Fitting a nanobody to an RNA 2',3'-cyclic phosphodiesterase

This site on the RNA 2',3'-cyclic phosphodiesterase from Psychromonas mixes many lysines and arginines with aromatic and aliphatic side chains. A binder must satisfy charged groups that are already comfortable in water while fitting the greasier surface between them. Here the binder is a nanobody, and each variant is made from, and compared with, the running best. All structures and outcomes are computational predictions, not measurements.

Target sequence: MTKRLFLGIALDKQQTQQLSKLQANFDSAVRLVPAANLHMTLLFLGLIDDKTQQQLEEQISLMDKPKFNLSLDKLDHWAKPKILCLTGQIDDPALLKLAKNCSALSTQFKLYKDENPFTPHITLARKAKYLPENMSTSVDIQPLLLTPKTLHLFHSQSTIEGVKYQILRSWNLE

Starting nanobody: QVQLQESGGGLVQPGGSLRLSCAASGTIDDDDELGWYRQAPGKERELVASIYLEIYTYYAESVEGRFTISRDNVKNTLYLQMNSLKPEDTAMYYCRDFDTESWGQGTQVTVSS

This is the structural model for those sequences.
Amino acid sequence: MTKRLFLGIALDKQQTQQLSKLQANFDSAVRLVPAANLHMTLLFLGLIDDKTQQQLEEQISLMDKPKFNLSLDKLDHWAKPKILCLTGQIDDPALLKLAKNCSALSTQFKLYKDENPFTPHITLARKAKYLPENMSTSVDIQPLLLTPKTLHLFHSQSTIEGVKYQILRSWNLE
Amino acid sequence: QVQLQESGGGLVQPGGSLRLSCAASGTIDDDDELGWYRQAPGKERELVASIYLEIYTYYAESVEGRFTISRDNVKNTLYLQMNSLKPEDTAMYYCRDFDTESWGQGTQVTVSS
């Protein structure tokens, strides 16, 4: 049996409320990411069996997992995955180190390949064909500040009610 | 319920190429993960390749470098380009939507020496 897994950062209530206010400005044509599903992915692992999951968890426990600071301050549209997302520049070397350590896991386990370099983002809406006009010219984006303390292993579960994320395991960022 | 239908299989010589297609009877969600499985006679069905969000791809070690998975969301079609085919690639090939748990009926690929 395999599970679709990823490593990521969860949001707190205030961060979620800030993003929900931003989402309220979006056109009804897009599909909003539910508040419970808002997150930042660090590494997509793909479809993983139980044995590989155990091995991954052991390696994640051993790798350096530094604390980082990140400001997400740009609303962007990514045409290929058809998403609206909040992005930002990586100014903290600790995040670069964490991303590099995650990339090393992907290579070690021959995981799913990401065609793009790591770009920190939080997906806000899906099925987005373009950036809404009112968002490109008239909306001030309050920076979302991320200072997470915890890295999570998420299970992405498909249900009749949509995709739901379950945290399977957590590690402290240090 | 969306129905999946594979096409493009056939008989090919070793070293040849085929392109498999998987069409849906309705709309496949852009967020669905799609993939190709194969089953050779007497063997279990195995994952050959998968694609998620058009940017995350996986390939079984036995096909990496020879097969390419791709998706056209306008046509709601999943593809598998198979190059440098070998006799061990002979199998029934199935399309899968992991999010709806749907399967296609399969298309036969035969690589004869």

Residues are numbered sequentially along each chain, not by an antibody scheme. Mutations are always in the binder.

1. Q: If we swap in D30→W and D31→P, does the binder hold onto the target any differently? A: Yes, its predicted hold is far weaker. In CDR1, D30 forms a salt bridge with target K82, and D31 with target R31 and R126. W30 offers only a backbone hydrogen bond to target K127, and P31 finds no lasting partner. Removing acids from this basic patch is a likely cause, though proline may also distort the loop.

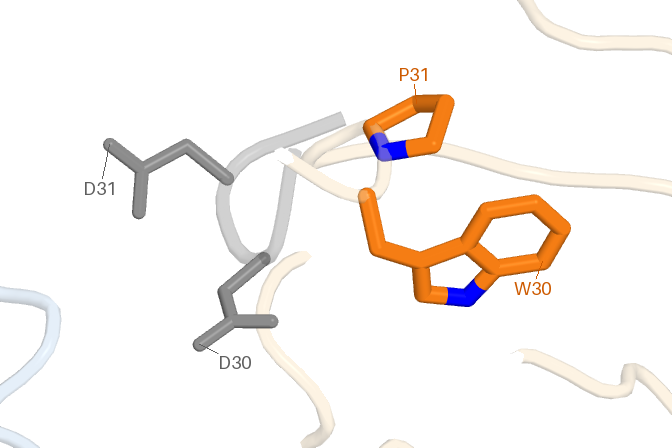
D30→W and D31→P, with the old binder laid onto the new pose; old side chains are gray, new ones orange and target residues blue, though none is close enough to draw here. These views use one predicted model apiece and draw its polar contacts as dashes; the description keeps to bonds found in a majority of the models.

2. Q: Do D31→Q and L53→A hurt binding? A: Yes, predicted binding drops sharply. Q31 hydrogen-bonds to target R31 and lies against R126 and V163, but a neutral amide cannot keep the aspartate's salt bridges. In CDR2, L53 only grazes target P81 and R126, and A53 only P81. The lost charge seems the likelier cause, although the mutations are not separated.

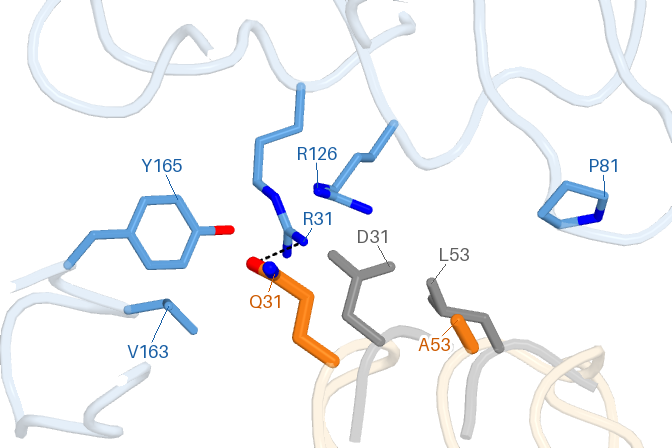
D31→Q and L53→A, with target R31, P81, R126, V163 and Y165.

3. Q: Is the E54→P, D99→K variant a stronger binder than the running best? A: No, it is predicted to be weaker. P54 in CDR2 rests against target K80, as E54 does. In CDR3, D99 pairs with target R4 and hydrogen-bonds to S158, whereas K99 merely lies against S158 and T159. Reversing a charge beside an arginine plausibly costs binding, and binder D31 also loses its bridge to target R126.

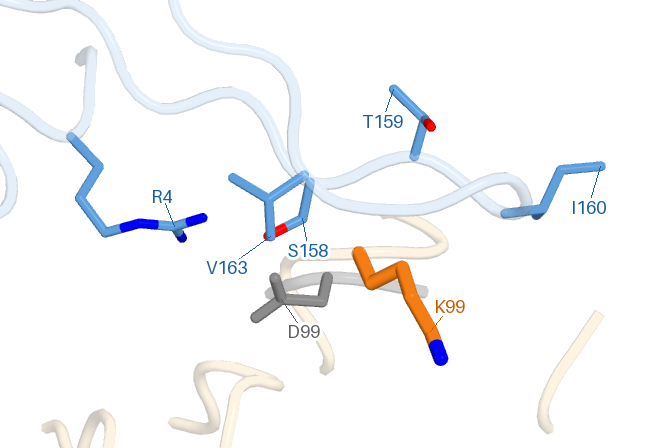
D99→K, with target R4, S158, T159, I160 and V163.

4. Q: Do Y56→I and Y58→S change the binder's hold? A: Yes, the modelled hold is much poorer. In CDR2, Y56 sits against target F44, Y112 and D114, and Y58 against target Y112. The variant has no reliable pose, so its new contacts cannot be read. Smaller side chains presumably cannot cover this aromatic patch as the rings do.

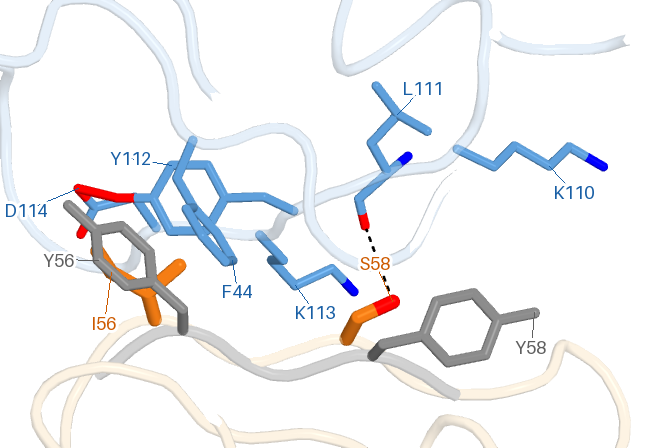
Y56→I and Y58→S, with target F44 and K110 through D114.

5. Q: Do T57→I and D99→N harm binding? A: Yes, the predicted loss is large. T57 in CDR2 makes a backbone-to-backbone hydrogen bond with target K113, while I57 only brushes target Y112 and K113. Binder I55 loses its own backbone bond to target E115, suggesting that this stretch slips. N99 keeps the hydrogen bond to target S158 but gives up the salt bridge with R4. Either mutation could be responsible.

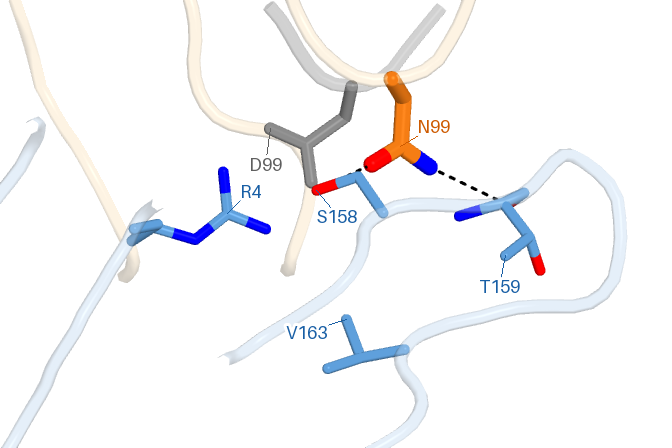
D99→N, with target R4, S158, T159 and V163.

6. Q: Does the I55→M, F98→R variant bind more strongly than the running best? A: Yes, it is predicted to be stronger, and both mutations are carried forward. In CDR2, M55 keeps the backbone bond to target E115 and leans on P81 instead of K80. In CDR3, R98 retains the phenylalanine's contact with target L47 and adds a hydrogen bond to the backbone of T2, despite nearing the positive R4. Binder S50 now nestles against target Y112, and binder T57 touches and hydrogen-bonds to target E115. A snugger fit may explain the gain, but neither mutation can be credited alone.

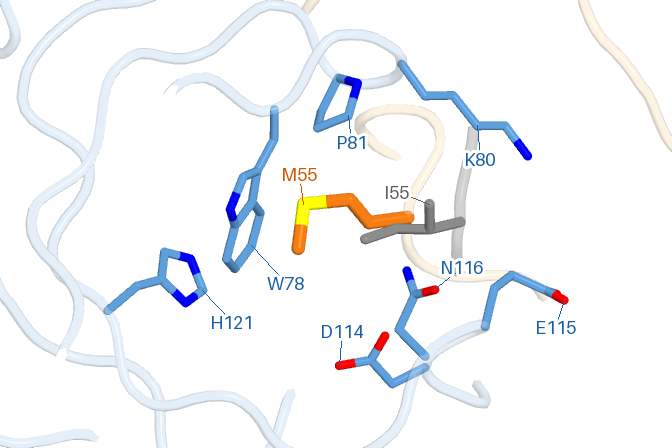
I55→M, with target W78, K80, P81, D114, E115, N116 and H121.

7. Q: With D29→N and D30→E swapped in, does the binder hold on differently? A: Yes, it is expected to lose hold. In CDR1, D29 bridges to target R31 and D30 to target K82. N29 has no stable contact, while E30 takes over R31, lies against target K127 and abandons K82. One acid probably cannot serve both basic partners. Binder R98 also loses its bond to target T2.

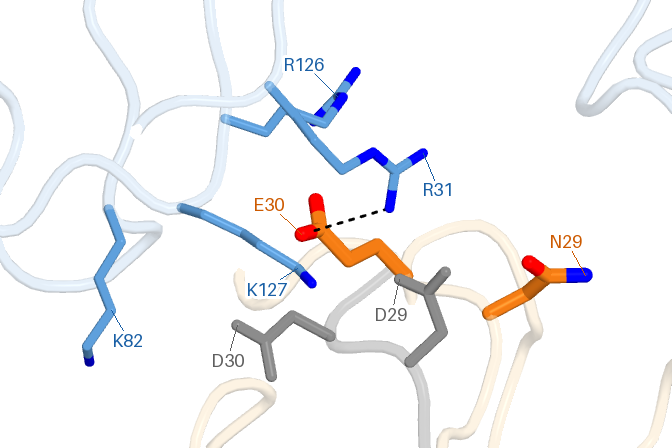
D29→N and D30→E, with target R31, K82, R126 and K127.

8. Q: Do L53→P and Y56→G hurt binding? A: Yes, severely, according to the prediction. In the running best, L53 touches target R126, and Y56 covers target F44, Y112 and D114. No dependable pose emerges for the variant. Glycine removes the ring altogether and proline constrains the backbone, so lost packing and a reshaped CDR2 are both plausible.

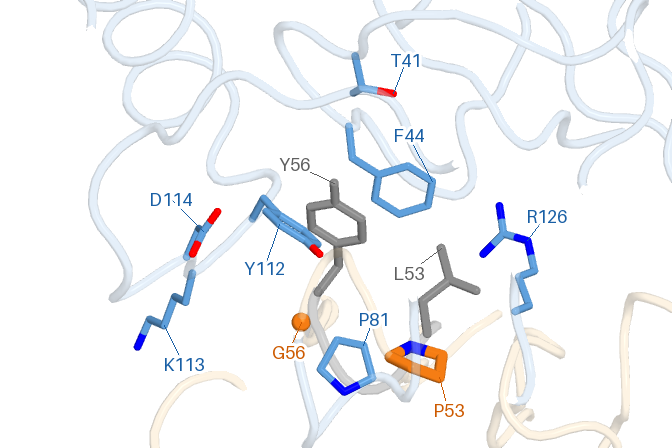
L53→P and Y56→G, with target T41, F44, P81, Y112, K113, D114 and R126.

9. Q: Is the Y52→Q, Y58→D variant stronger than the running best? A: No, it is computed to be far weaker. Y52 in CDR2 lies against target R4 and F44, and Y58 against target Y112. The variant's placement is too uncertain to assign contacts. Small polar groups are probably poor substitutes for these broad rings, even when one brings negative charge to a basic site.

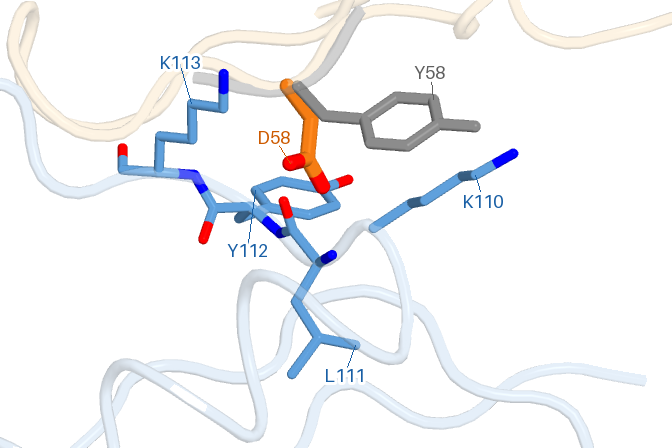
Y58→D, with the variant laid onto the earlier design's pose, and target K110 through K113.

10. Q: If we swap in Y58→Q alone, does the hold change? A: Yes, the predicted hold falls steeply. Q58 leaves target Y112 and only skims G46 and L47. Binder E33 and S50 also stop packing against target Y112. This single mutation suggests that the ring at 58 supports its neighbours' contacts as well as its own.

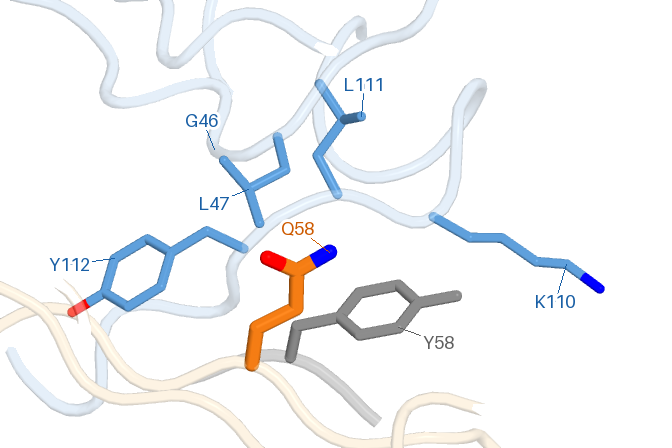
Y58→Q, with target G46, L47, K110, L111 and Y112.

11. Q: Does D31→E hurt binding? A: No, it is predicted to help, and E31 joins the running best. Glutamate keeps the salt bridges with target R31 and R126 and adds packing against R126 and V163, although binder T57 loses its hydrogen bond to target E115. The extra methylene seems to improve the fit. Q31 reaches the same surface in a variant that fares badly, so length probably pays only together with charge.

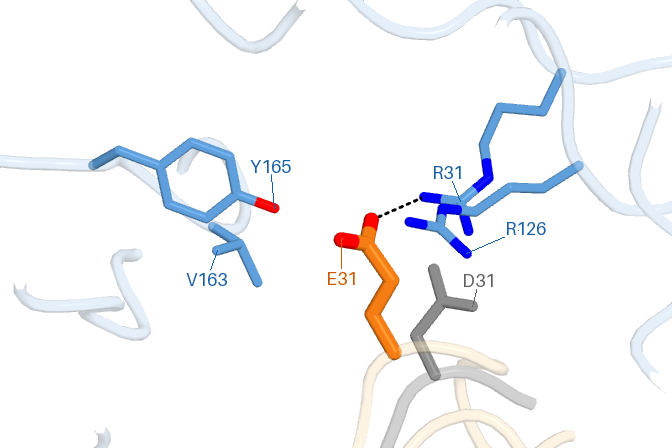
D31→E, with target R31, R126, V163 and Y165.

12. Q: Does the Y58→S, D99→T variant outdo the running best? A: No, its predicted binding is much weaker. S58 still touches target Y112, with far less surface than a tyrosine offers. T99 hardly reaches target R4 and S158, losing the aspartate's salt bridge and hydrogen bond. Binder E33 also parts from target R4, and framework E61 from target K110, so the disruption spreads beyond the mutated positions.

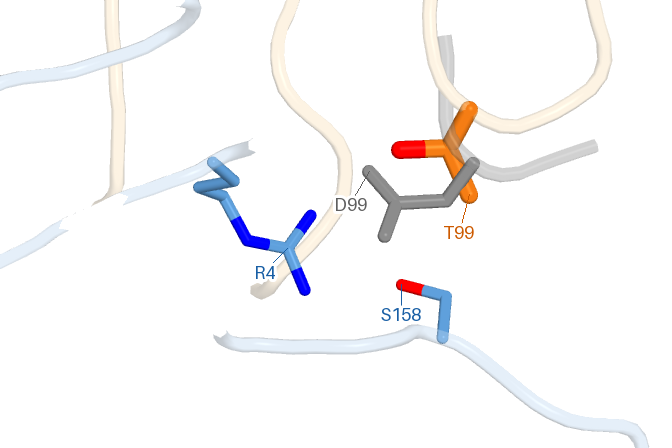
D99→T, with target R4 and S158.

13. Q: Does Y58→S by itself alter the binder's hold? A: Yes, the modelled hold is far worse. S58 remains against target Y112, yet binder D29 and E31 lose their bridges to target R31, and binder E33 its bridge to target R4. E31 picks up hydrogen bonds to target R4 and Y165 instead. The missing ring apparently lets the binder shift. Because serine alone causes a large loss, the earlier variants containing it say little about Y56→I or D99→T.

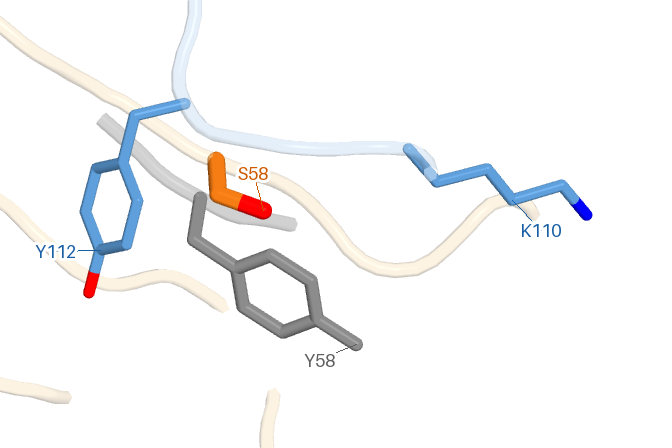
Y58→S, with target K110 and Y112.

14. Q: Do S50→P and Y58→P impair binding? A: Yes, predicted binding suffers heavily. Both original CDR2 residues touch target Y112, and S50 also hydrogen-bonds to it. The variant settles into no trustworthy pose. Proline supplies neither a hydroxyl nor an aromatic ring, and its missing backbone NH may disturb the nanobody's own strands.

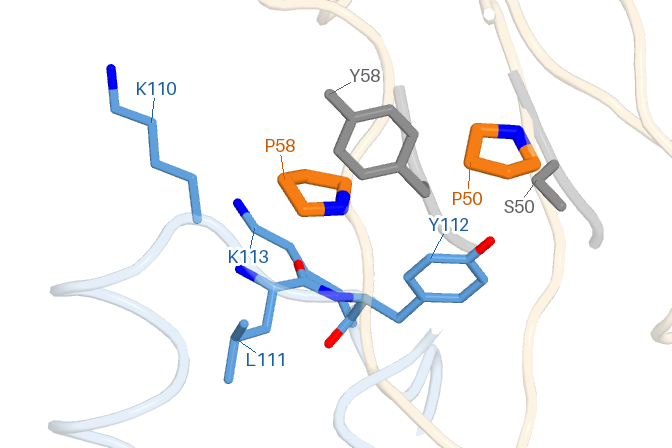
S50→P and Y58→P, with the variant laid onto the earlier design's pose, and target K110 through K113.

15. Q: Is the E54→Q, T57→Y variant a stronger binder than the running best? A: Yes, it is predicted to be stronger, and both mutations are kept. Q54 rests on target K80 just as E54 does. Y57 preserves the threonine's backbone bond to target K113 and its packing on E115, and adds a hydrogen bond to K80. That longer reach may explain the gain, though neither mutation is tested alone.

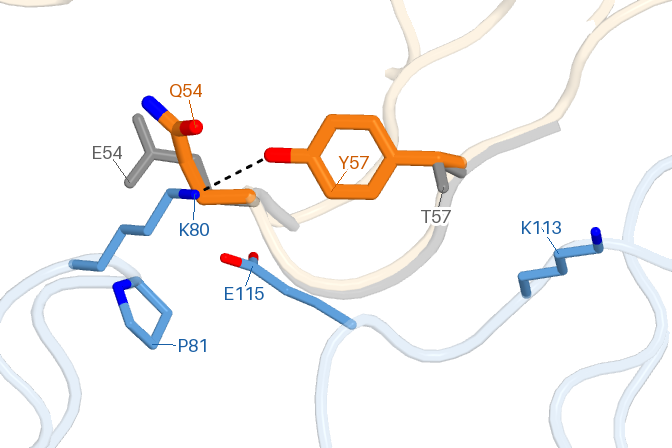
E54→Q and T57→Y, with target K80, P81, K113 and E115.

The overall best carries D31→E, E54→Q, I55→M, T57→Y and F98→R. It is predicted to bind far better than the starting nanobody, with a confidently modelled interface.

Final sequence: QVQLQESGGGLVQPGGSLRLSCAASGTIDDEDELGWYRQAPGKERELVASIYLQMYYYYAESVEGRFTISRDNVKNTLYLQMNSLKPEDTAMYYCRDRDTESWGQGTQVTVSS

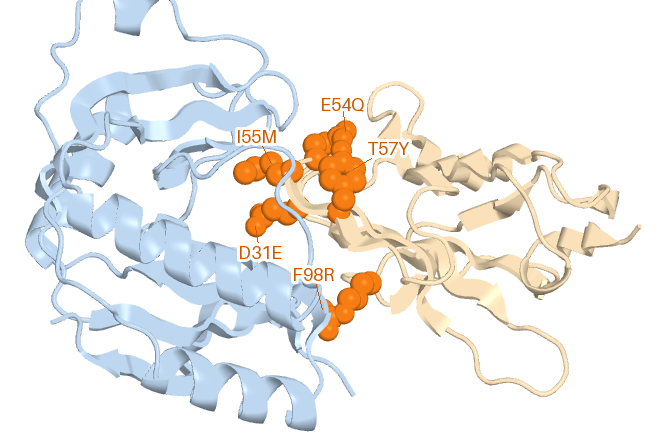
The whole final complex, with the target pale blue, the binder pale orange and side chains that differ from the start as orange spheres.

The predictions favor an aromatic centre with acids around it. The clearest requirement is binder Y58 against target Y112, since every replacement tried fares far worse. Binder Y52 and Y56 cover target F44 and look worth keeping, though they are changed only alongside other mutations. Binder E33 and S50 add hydrogen bonds to target Y112.

For the target's basic residues, the predictions favor carboxylates: binder D29 at target R31, D30 at K82, E31 at R31 and R126, and E33 and D99 at R4. At 31, glutamate is preferred to aspartate. Framework E61 and E64 pair with target K110 and K113, but go untested.

The modelled gains also come with binder M55 and Y57, which keep the backbone pairing with target E115 and K113 while reaching P81 and K80. Neutral Q54 and positive R98 are accommodated, so not every position needs an acid. The predictions argue against shrinking the central tyrosines, neutralizing or reversing the salt-bridging acids, and putting proline into the contact loops, although the last two lessons rest on paired mutations.